Substitutions in a minibinder directed at a DUF1330 domain-containing protein

The target was a DUF1330 domain-containing protein from Pseudomonadota.

Target sequence: MPAYMVAEVEFIPGPALDHYRALAGAAIAAHGGTFLVRGQEKTVTEGEHRFRRVIIVAFPSLDAAERWYRSAEYAEALRASGKAMHRTLYLVDGVPP

Starting binder sequence: MRRFKSLEEMLAEARRLGLSPDAFEILKAAFRNMRPEEYESLTEESFEAMVRVARRVARRRAQ

This is the structural model for those sequences.
């Protein structure tokens, strides 16, 4: 069952963002994650939205996504994330292909 | 500061590092997730951080 990490985000340009992207990208790849949306601006068709950009990463399973989030390799990226962006991030299980 | 102009340049540099097969495949997958304009902005520090992650995960899998 694929699962998805969804983040709605506003980036803070600078060294912390660059550092976060490199570490997070490597950690995501290491846990089988594939980017489906890479921070593109969303088109708001209904509702109020806090953040302009969206990241969506597919993982092989919810367990894989949860392991990625709690991994030591992602923890270093997490320590940089507060200076790199403002975001809401969640994991959601998908439907069978 | 290292600037890459292509995925192939990044892969060529990664090949020179003597990585284990698992570490190389992780790093390759990470590079393939990058947009081309991100190659040009990748610093030596960030490249080395990506390598460090790939090596760490590969070593853990080998245990």
């Amino acid at each position: 069952m694929p699962a998805y990490m969804v983040a709605e985000v506003e980036f803070i340009p600078g060294p912390a963002l660059d550092h976060y992207r490199a570490l997070a990208g490597a950690a995501i790849a290491a846990h089988g994650g594939t980017f489906l949306v890479r921070g593109q601006e969303k088109t708001v068709t209904e509702g109020e939205h806090r953040f302009r950009r969206v990241i969506i990463v597919a993982f092989p399973s919810l367990d894989a996504a949860e392991r990625w989030y709690r991994s030591a390799e992602y923890a270093e990226a997490l320590r940089a994330s507060g200076k790199a962006m403002h975001r809401t991030l969640y994991l959601v299980d998908g439907v069978p292909p | 500061m290292r600037r890459f102009k292509s995925l192939e340049e990044m892969l060529a540099e990664a090949r020179r590092l003597g990585l284990s097969p698992d570490a190389f495949e992780i790093l390759k997958a990470a590079f393939r997730n990058m947009r081309p304009e991100e190659y040009e902005s990748l610093t030596e520090e960030s490249f080395e951080a990506m390598v460090r992650v790939a090596r760490r995960v590969a070593r853990r899998r080998a245990q």

All structures were computer models, and all effects on binding were predicted from them rather than measured.

The first variant combined R52Y, R56H, R60G and R61M in binder helix 4. Binder R52 and R60 had formed salt bridges with target E76 and E73, respectively, R56 had grazed target A72, E73 and E76, and R61 had hydrogen-bonded to the backbone of target A30. Relative to the starting design, the substitutions gave a far poorer predicted binder. The variant could not be placed reliably on the target. Removing so much positive charge opposite an acidic patch may have been responsible, although no single substitution could be blamed.

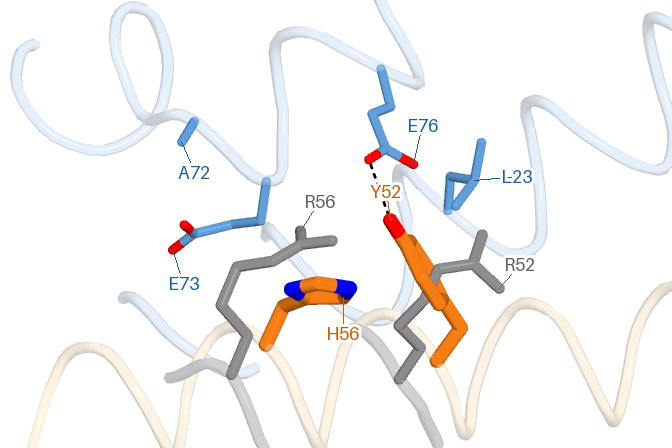
Binder R52Y and R56H with target A72, E73 and E76, showing old side chains in gray, new ones in orange and target residues in blue. The close-ups each come from a single predicted structure, whose polar contacts are dashed; only those that persist from model to model count as bonds in the text.

Variant 2 carried I26V and N33S in helix 2. Binder I26 had rested against target A30, while N33 had packed against target F35 and made a backbone hydrogen bond with target R38. So edited, the binder was predicted to bind less strongly and was set aside. V26 kept its contact, and binder S46 and R56 gained contacts with target H19 and A72, but S33 retained only the backbone bond. Serine was probably too short to reach target F35, although a cost from I26V could not be excluded.

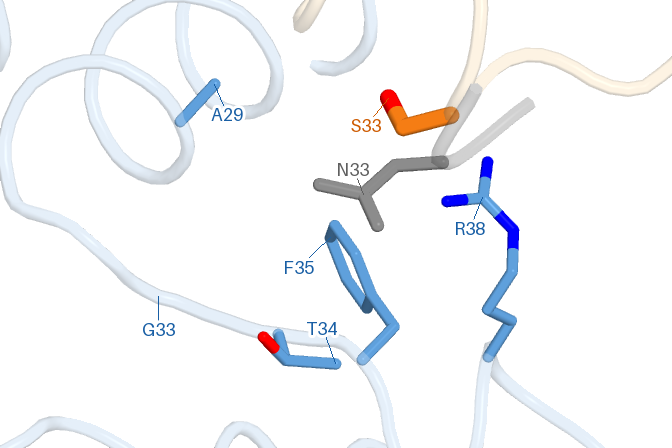
Binder N33S with target T34, F35 and R38.

In variant 3, R61G replaced the arginine near the binder's C terminus that had bonded to the backbone of target A30. According to the model, this probably lowered affinity, and the starting design was retained. G61 had no persistent contact with the target. The cost could have come from the missing bond or from glycine loosening the end of helix 4.

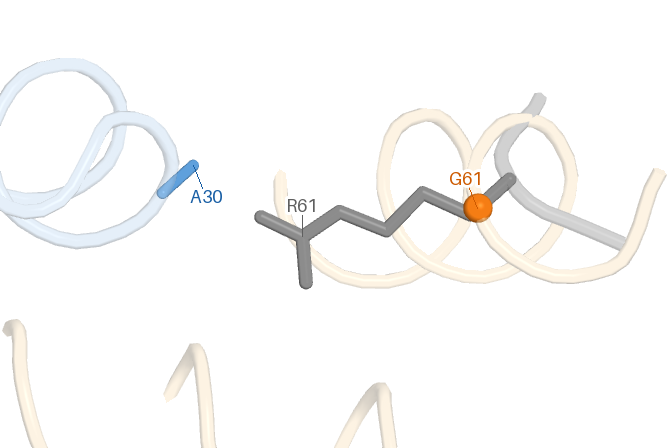
Binder R61G with target A30.

Variant 4 introduced A30D, E38K, E45P and A49I. Binder A30 and A49 had lain against target A26 and L23, E38 in helix 3 had formed a salt bridge with target R38, and E45 had brushed target H19. Following these substitutions, the modelled complex was far less stable, and none was kept. No dependable binding geometry emerged. Plausible causes included a carboxylate pressed against a nonpolar surface, a lysine repelled by target R38, and a proline disturbing helix 4.

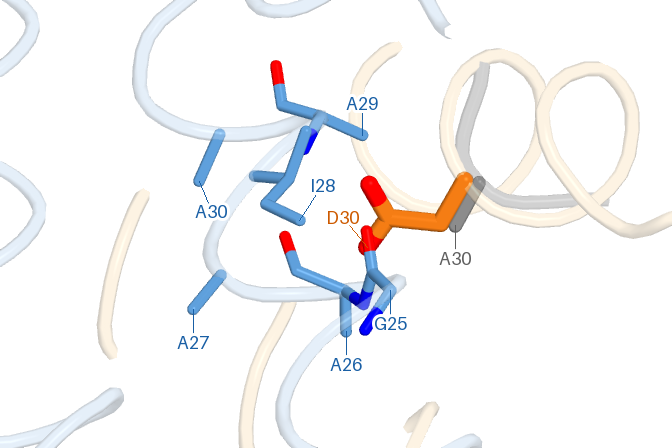
Binder A30D with target G25, A26, A29 and A30, the variant superimposed on the earlier design's pose.

Variant 5 comprised A30V, R35N, E45Q and M50Q. Binder A30 had contacted target A26, loop residue R35 had lain against the like-charged target R38, E45 had skimmed target H19, and M50 had covered target A22 and A26. In the calculations, the set appeared to compromise binding and was dropped. The binder's placement was uncertain, but branched valine and polar glutamine may have fitted poorly against the target's alanine-rich helix.

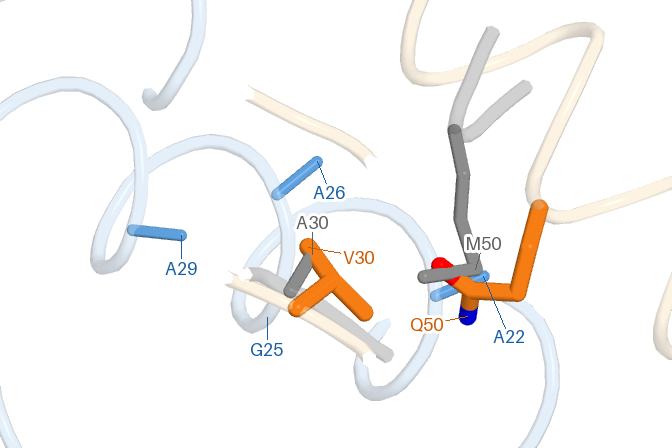
Binder A30V and M50Q with target A22, G25, A26 and A29.

Variant 6 carried I26F, R35P, M50A and V53I. Binder I26 had touched target A30, and R35 target R38, while M50 and V53 had shared target A26 and extended to A22 and E73, respectively. Compared with the starting design, still the best design so far, these substitutions made a poorer predicted binder. No trustworthy arrangement of the complex was obtained. Loss of the methionine's nonpolar surface or crowding by phenylalanine may have contributed, but the individual effects were unresolved.

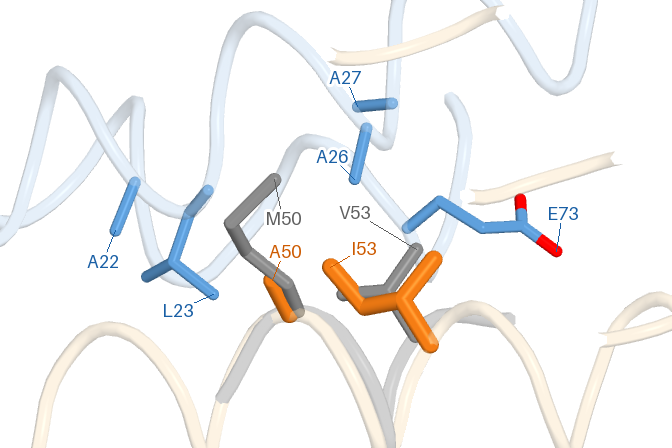
Binder V53I and M50A with target A22, L23, A26 and E73.

Variant 7 changed only the loop arginine beside target R38, through R35W. With this substitution, the binder was expected to bind about as strongly as before, and it was not adopted. W35 lay against target R38 and Q40. Removing a like-charge pairing and adding an aromatic surface evidently gained little, perhaps because this loop contributed only weakly to the interface.

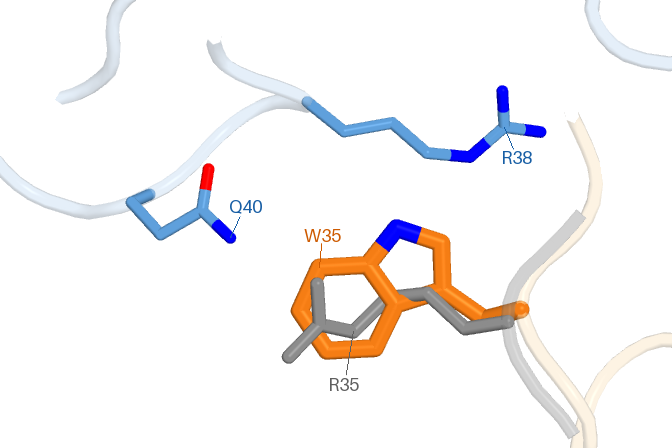
Binder R35W with target R38 and Q40.

Variant 8 paired S46D with V57A in helix 4. Binder S46 had only skirted target D18, H19 and A22, whereas V57 had packed against target A30 and E73. The model indicated that the pair probably boosted affinity, and this variant became the best design so far. D46 lay against target H19 and hydrogen-bonded to it, A57 remained against target E73 and added a backbone hydrogen bond, and binder R56 gained packing and a hydrogen bond to the backbone of target A72. Aspartate may have offered the histidine a better partner, and alanine may have let the helix settle closer, but neither was tested alone.

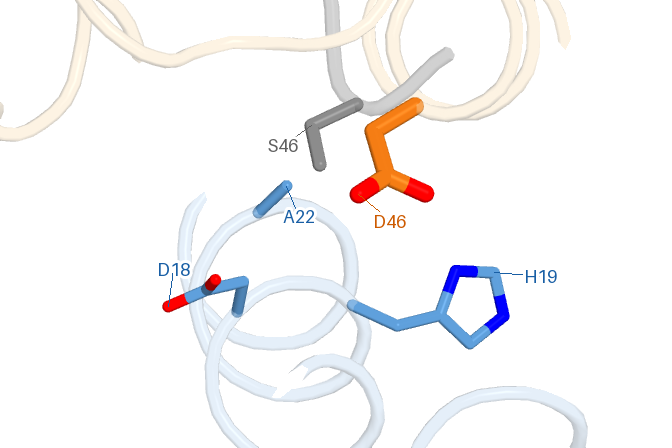
Binder S46D with target D18, H19 and A22.

Variant 9 added V53I to that design, in which binder V53 contacted target A26, A27 and E73. Following the substitution, the complex was predicted to be more stable, and I53 was carried forward. The isoleucine met target L23, A26 and E73. Its extra carbon probably filled nonpolar space toward the leucine while preserving the β-branched shape of valine. The same substitution had been part of variant 6, where its companions may have masked a benefit.

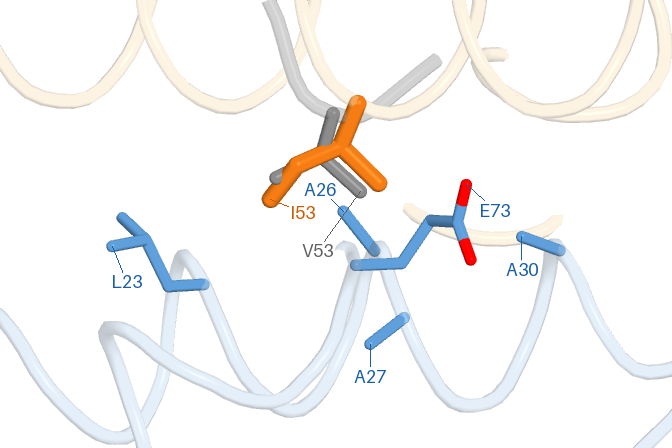
Binder V53I with target L23, A26, A27 and E73.

Variant 10 combined I26Y, R35S, A57H and R61F. Binder I26 had rested on target A29 and A30, R35 had been near target R21 and R38, A57 had contacted target A30 and E73, and R61 had bonded to the backbone of target A30. Relative to the best design so far, the result was a far poorer predicted binder and was discarded. Y26 met target A26, A30 and E73, and H57 hydrogen-bonded to target E73, while S35 and F61 made no lasting contact. The binder shifted, pulling its N33, A49 and M50 off target F35, L23 and A26, respectively. The larger rings at positions 26 and 57 may have levered it away from a close fit.

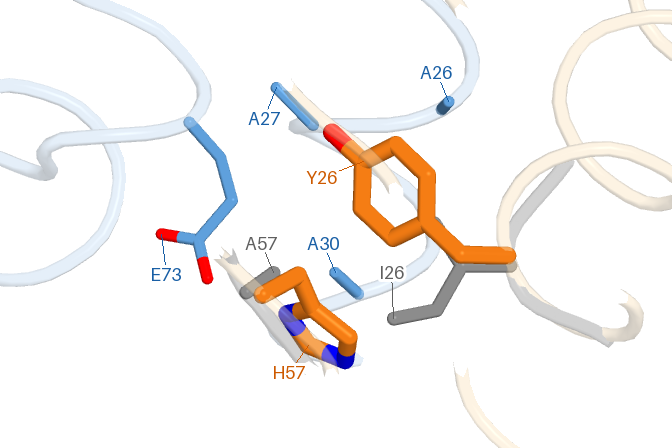
Binder I26Y and A57H with target A26, A30 and E73, the previous binder superimposed on the new pose.

In variant 11, N33Q lengthened the binder residue that lay against target F35 and shared a backbone hydrogen bond with target R38. So edited, the binder was predicted to bind more strongly, and it became the best design so far. Q33 preserved both interactions and added a hydrogen bond to the backbone of target F35, although binder A30 lost its packing against target A26. The extra methylene probably brought the amide within reach of that backbone.

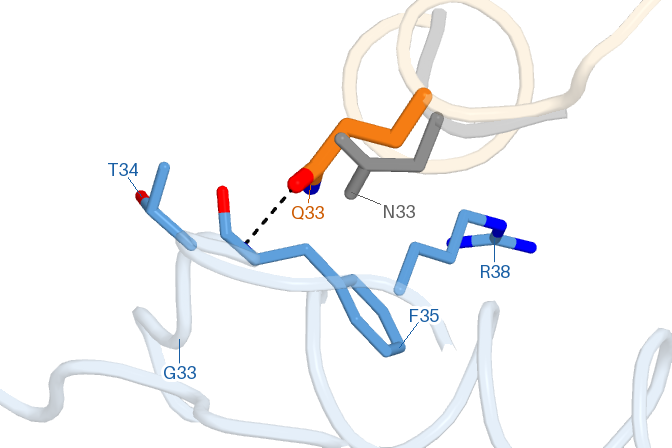
Binder N33Q with target G33, T34, F35 and R38.

Variant 12 introduced A29T in helix 2, where binder A29 had made only glancing contact with target A29. According to the model, affinity was probably unaltered, and alanine was retained. T29 fitted more closely against target A29, but the added contact was presumably too small to matter.

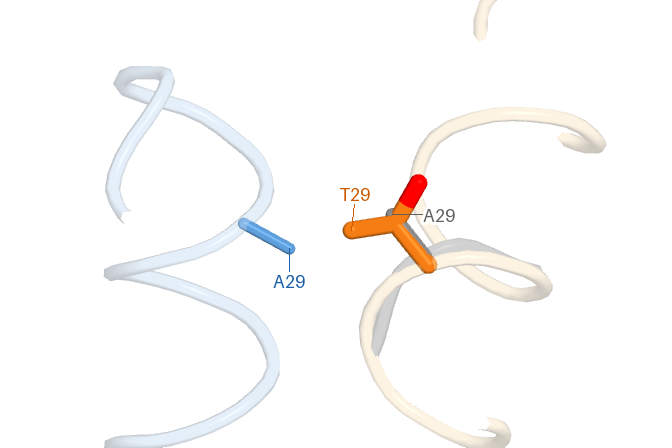
Binder A29T with target A29.

Variant 13 carried P21R in helix 2, at a binder position without sustained target contact. Following the substitution, the modelled complex was about equally stable, and proline was kept. The arginine likewise stayed clear of the target. The salt bridge between binder R52 and target E76 disappeared without evident cost, suggesting that it was not essential by itself.

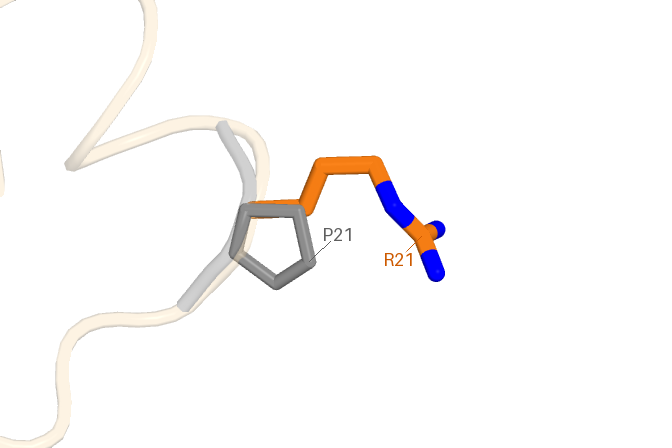
Binder P21R, with no target residue near enough to be drawn.

Variant 14 applied R61L to the arginine that bonded to the backbone of target A30. In the calculations, the substitution appeared neutral and was not taken up. L61 had no regular contact with the target, so the bond seemed dispensable here. Because leucine favors a helix and glycine does not, the earlier cost of R61G may have reflected backbone flexibility, although the two were made in different backgrounds.

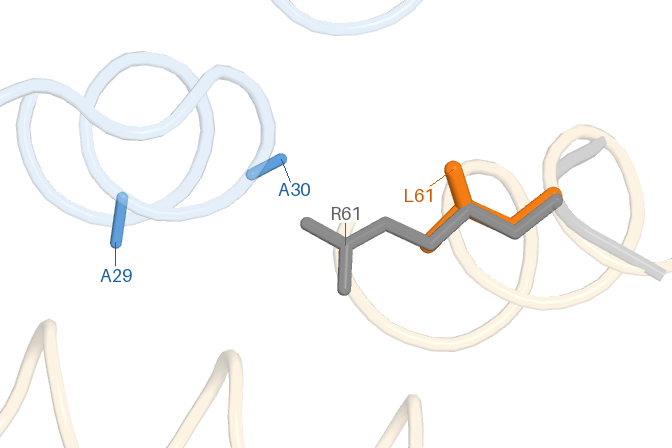
Binder R61L with target A29 and A30.

Variant 15 comprised L7V, L19V, R35L and A49G. Binder L7 in helix 1 and L19 in a loop had not engaged the target, R35 had by now only grazed target Q40, and A49 had packed against target L23. Relative to the best design so far, the substitutions made a better predicted binder, and all were carried forward. V7 and V19 remained off the interface, L35 and G49 lightly touched target R38 and L23, and binder I53 gained contact with target A27. A smaller residue at position 49 may have let I53 seat more fully, and removing R35 may have eased repulsion, though R35W alone had not helped. The contacts did not establish which change mattered.

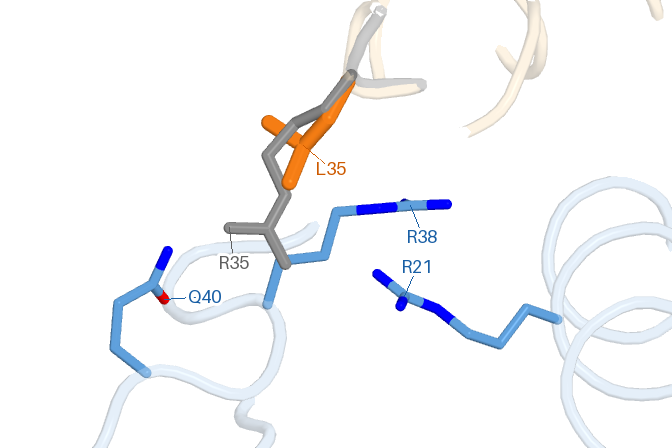
Binder R35L with target R21, R38 and Q40.

Variant 16 paired Q33I with E38Y. Binder Q33 had packed against target F35 and hydrogen-bonded with target F35 and R38, and E38 had formed salt bridges with target R21 and R38. With these substitutions, the binder was expected to bind less strongly, and neither was kept. I33 preserved the packing and the backbone bond to target R38 but lost the bond to F35. Y38 lay against target R21 without either salt bridge, and binder A30 regained packing against target A26. The lost polar interactions were the likely cause, in unknown proportions.

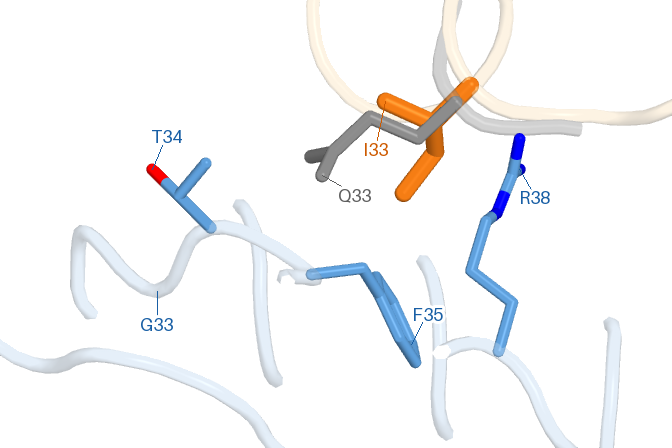
Binder Q33I with target T34, F35 and R38.

Variant 17 repeated A29T in the newer background, where binder A29 still only brushed target A29. The model indicated that affinity was probably unchanged, and the substitution was not adopted. T29 again settled against target A29, while binder Q33 and E38 gained packing against target T34 and R38. These additional contacts apparently contributed little.

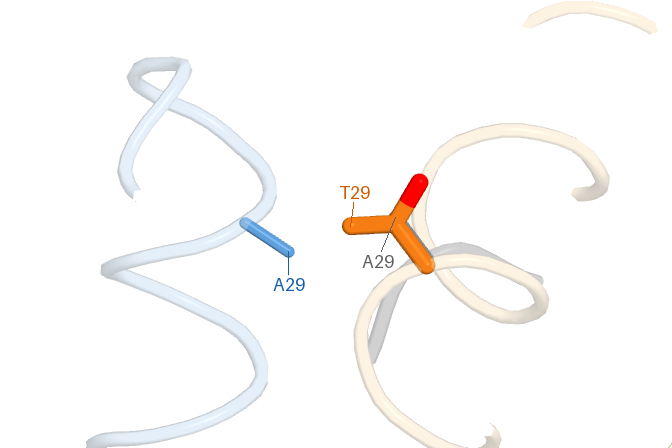
Binder A29T beside target A29.

Variant 18 combined A30Y, Q33Y, R52H and I53L. Binder A30 had skimmed target G25, A26 and A29, Q33 had bonded with target F35 and R38, R52 had paired with target E76, and I53 had nestled among target L23, A26, A27 and E73. According to the model, the set probably lowered affinity by a large margin, and it was discarded. Y30 spread across target A22, G25, A26, F35 and R38, hydrogen-bonding to target R38 and the backbone of target R21. However, Y33 lacked the bond to target F35, H52 lost contact with the target, and L53 no longer reached target A27. These losses, or strain from accommodating the tyrosines, may have outweighed the new contacts.

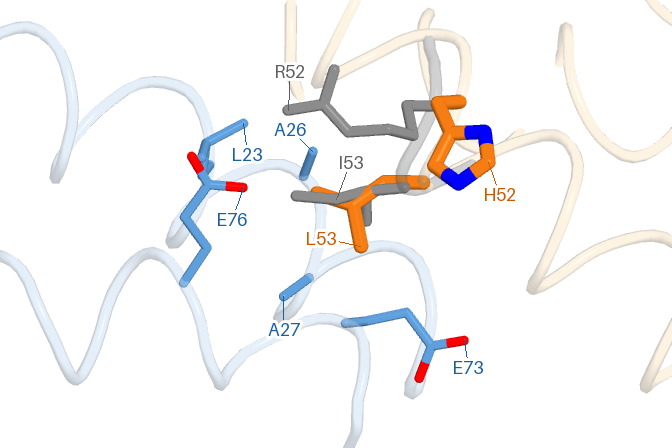
Binder I53L and R52H with target L23, A26, A27, E73 and E76.

In variant 19, R60V replaced the helix 4 arginine that formed a salt bridge with target E73. Following the substitution, the complex was predicted to be about equally stable, and arginine was retained. V60 did not engage the target, but binder R56 formed a salt bridge with target E73 and probably compensated.

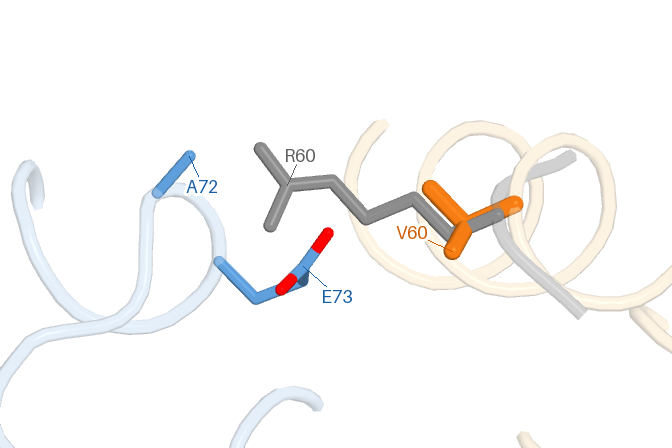
Binder R60V with target A72 and E73.

The best design overall was variant 15, which carried L7V, L19V, N33Q, R35L, S46D, A49G, V53I and V57A. Its interface was modelled with confidence, and it was predicted to bind far better than the starting design.

Final binder sequence: MRRFKSVEEMLAEARRLGVSPDAFEILKAAFRQMLPEEYESLTEEDFEGMVRIARRAARRRAQ

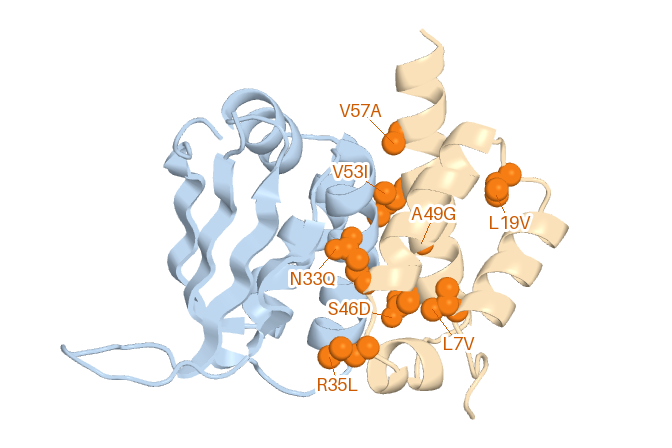
The whole final complex, with the target in pale blue, the binder in pale orange and side chains that differ from the starting design as orange spheres.

Taken together, the predictions favored a close nonpolar fit over target A22, L23, A26, A27, A29 and A30, supplied by binder I26, M50 and I53, with small residues at binder positions 30, 49 and 57. Around this patch they favored glutamine at binder position 33 to reach the backbone of target F35, glutamate at 38 opposite target R21 and R38, aspartate at 46 beside target H19, and helix 4 arginines facing target E73 and E76. Only I53 and Q33 were shown to improve predicted binding individually. Binder positions 21, 29, 35 and 60 tolerated the single substitutions tried, and position 61 accepted leucine but not glycine. On the evidence of combined substitutions, the predictions argued against aromatic rings at binder positions 26, 30 and 57, losing the amide at 33, the negative charge at 38 or the methionine at 50, and stripping several arginines from helix 4 at once.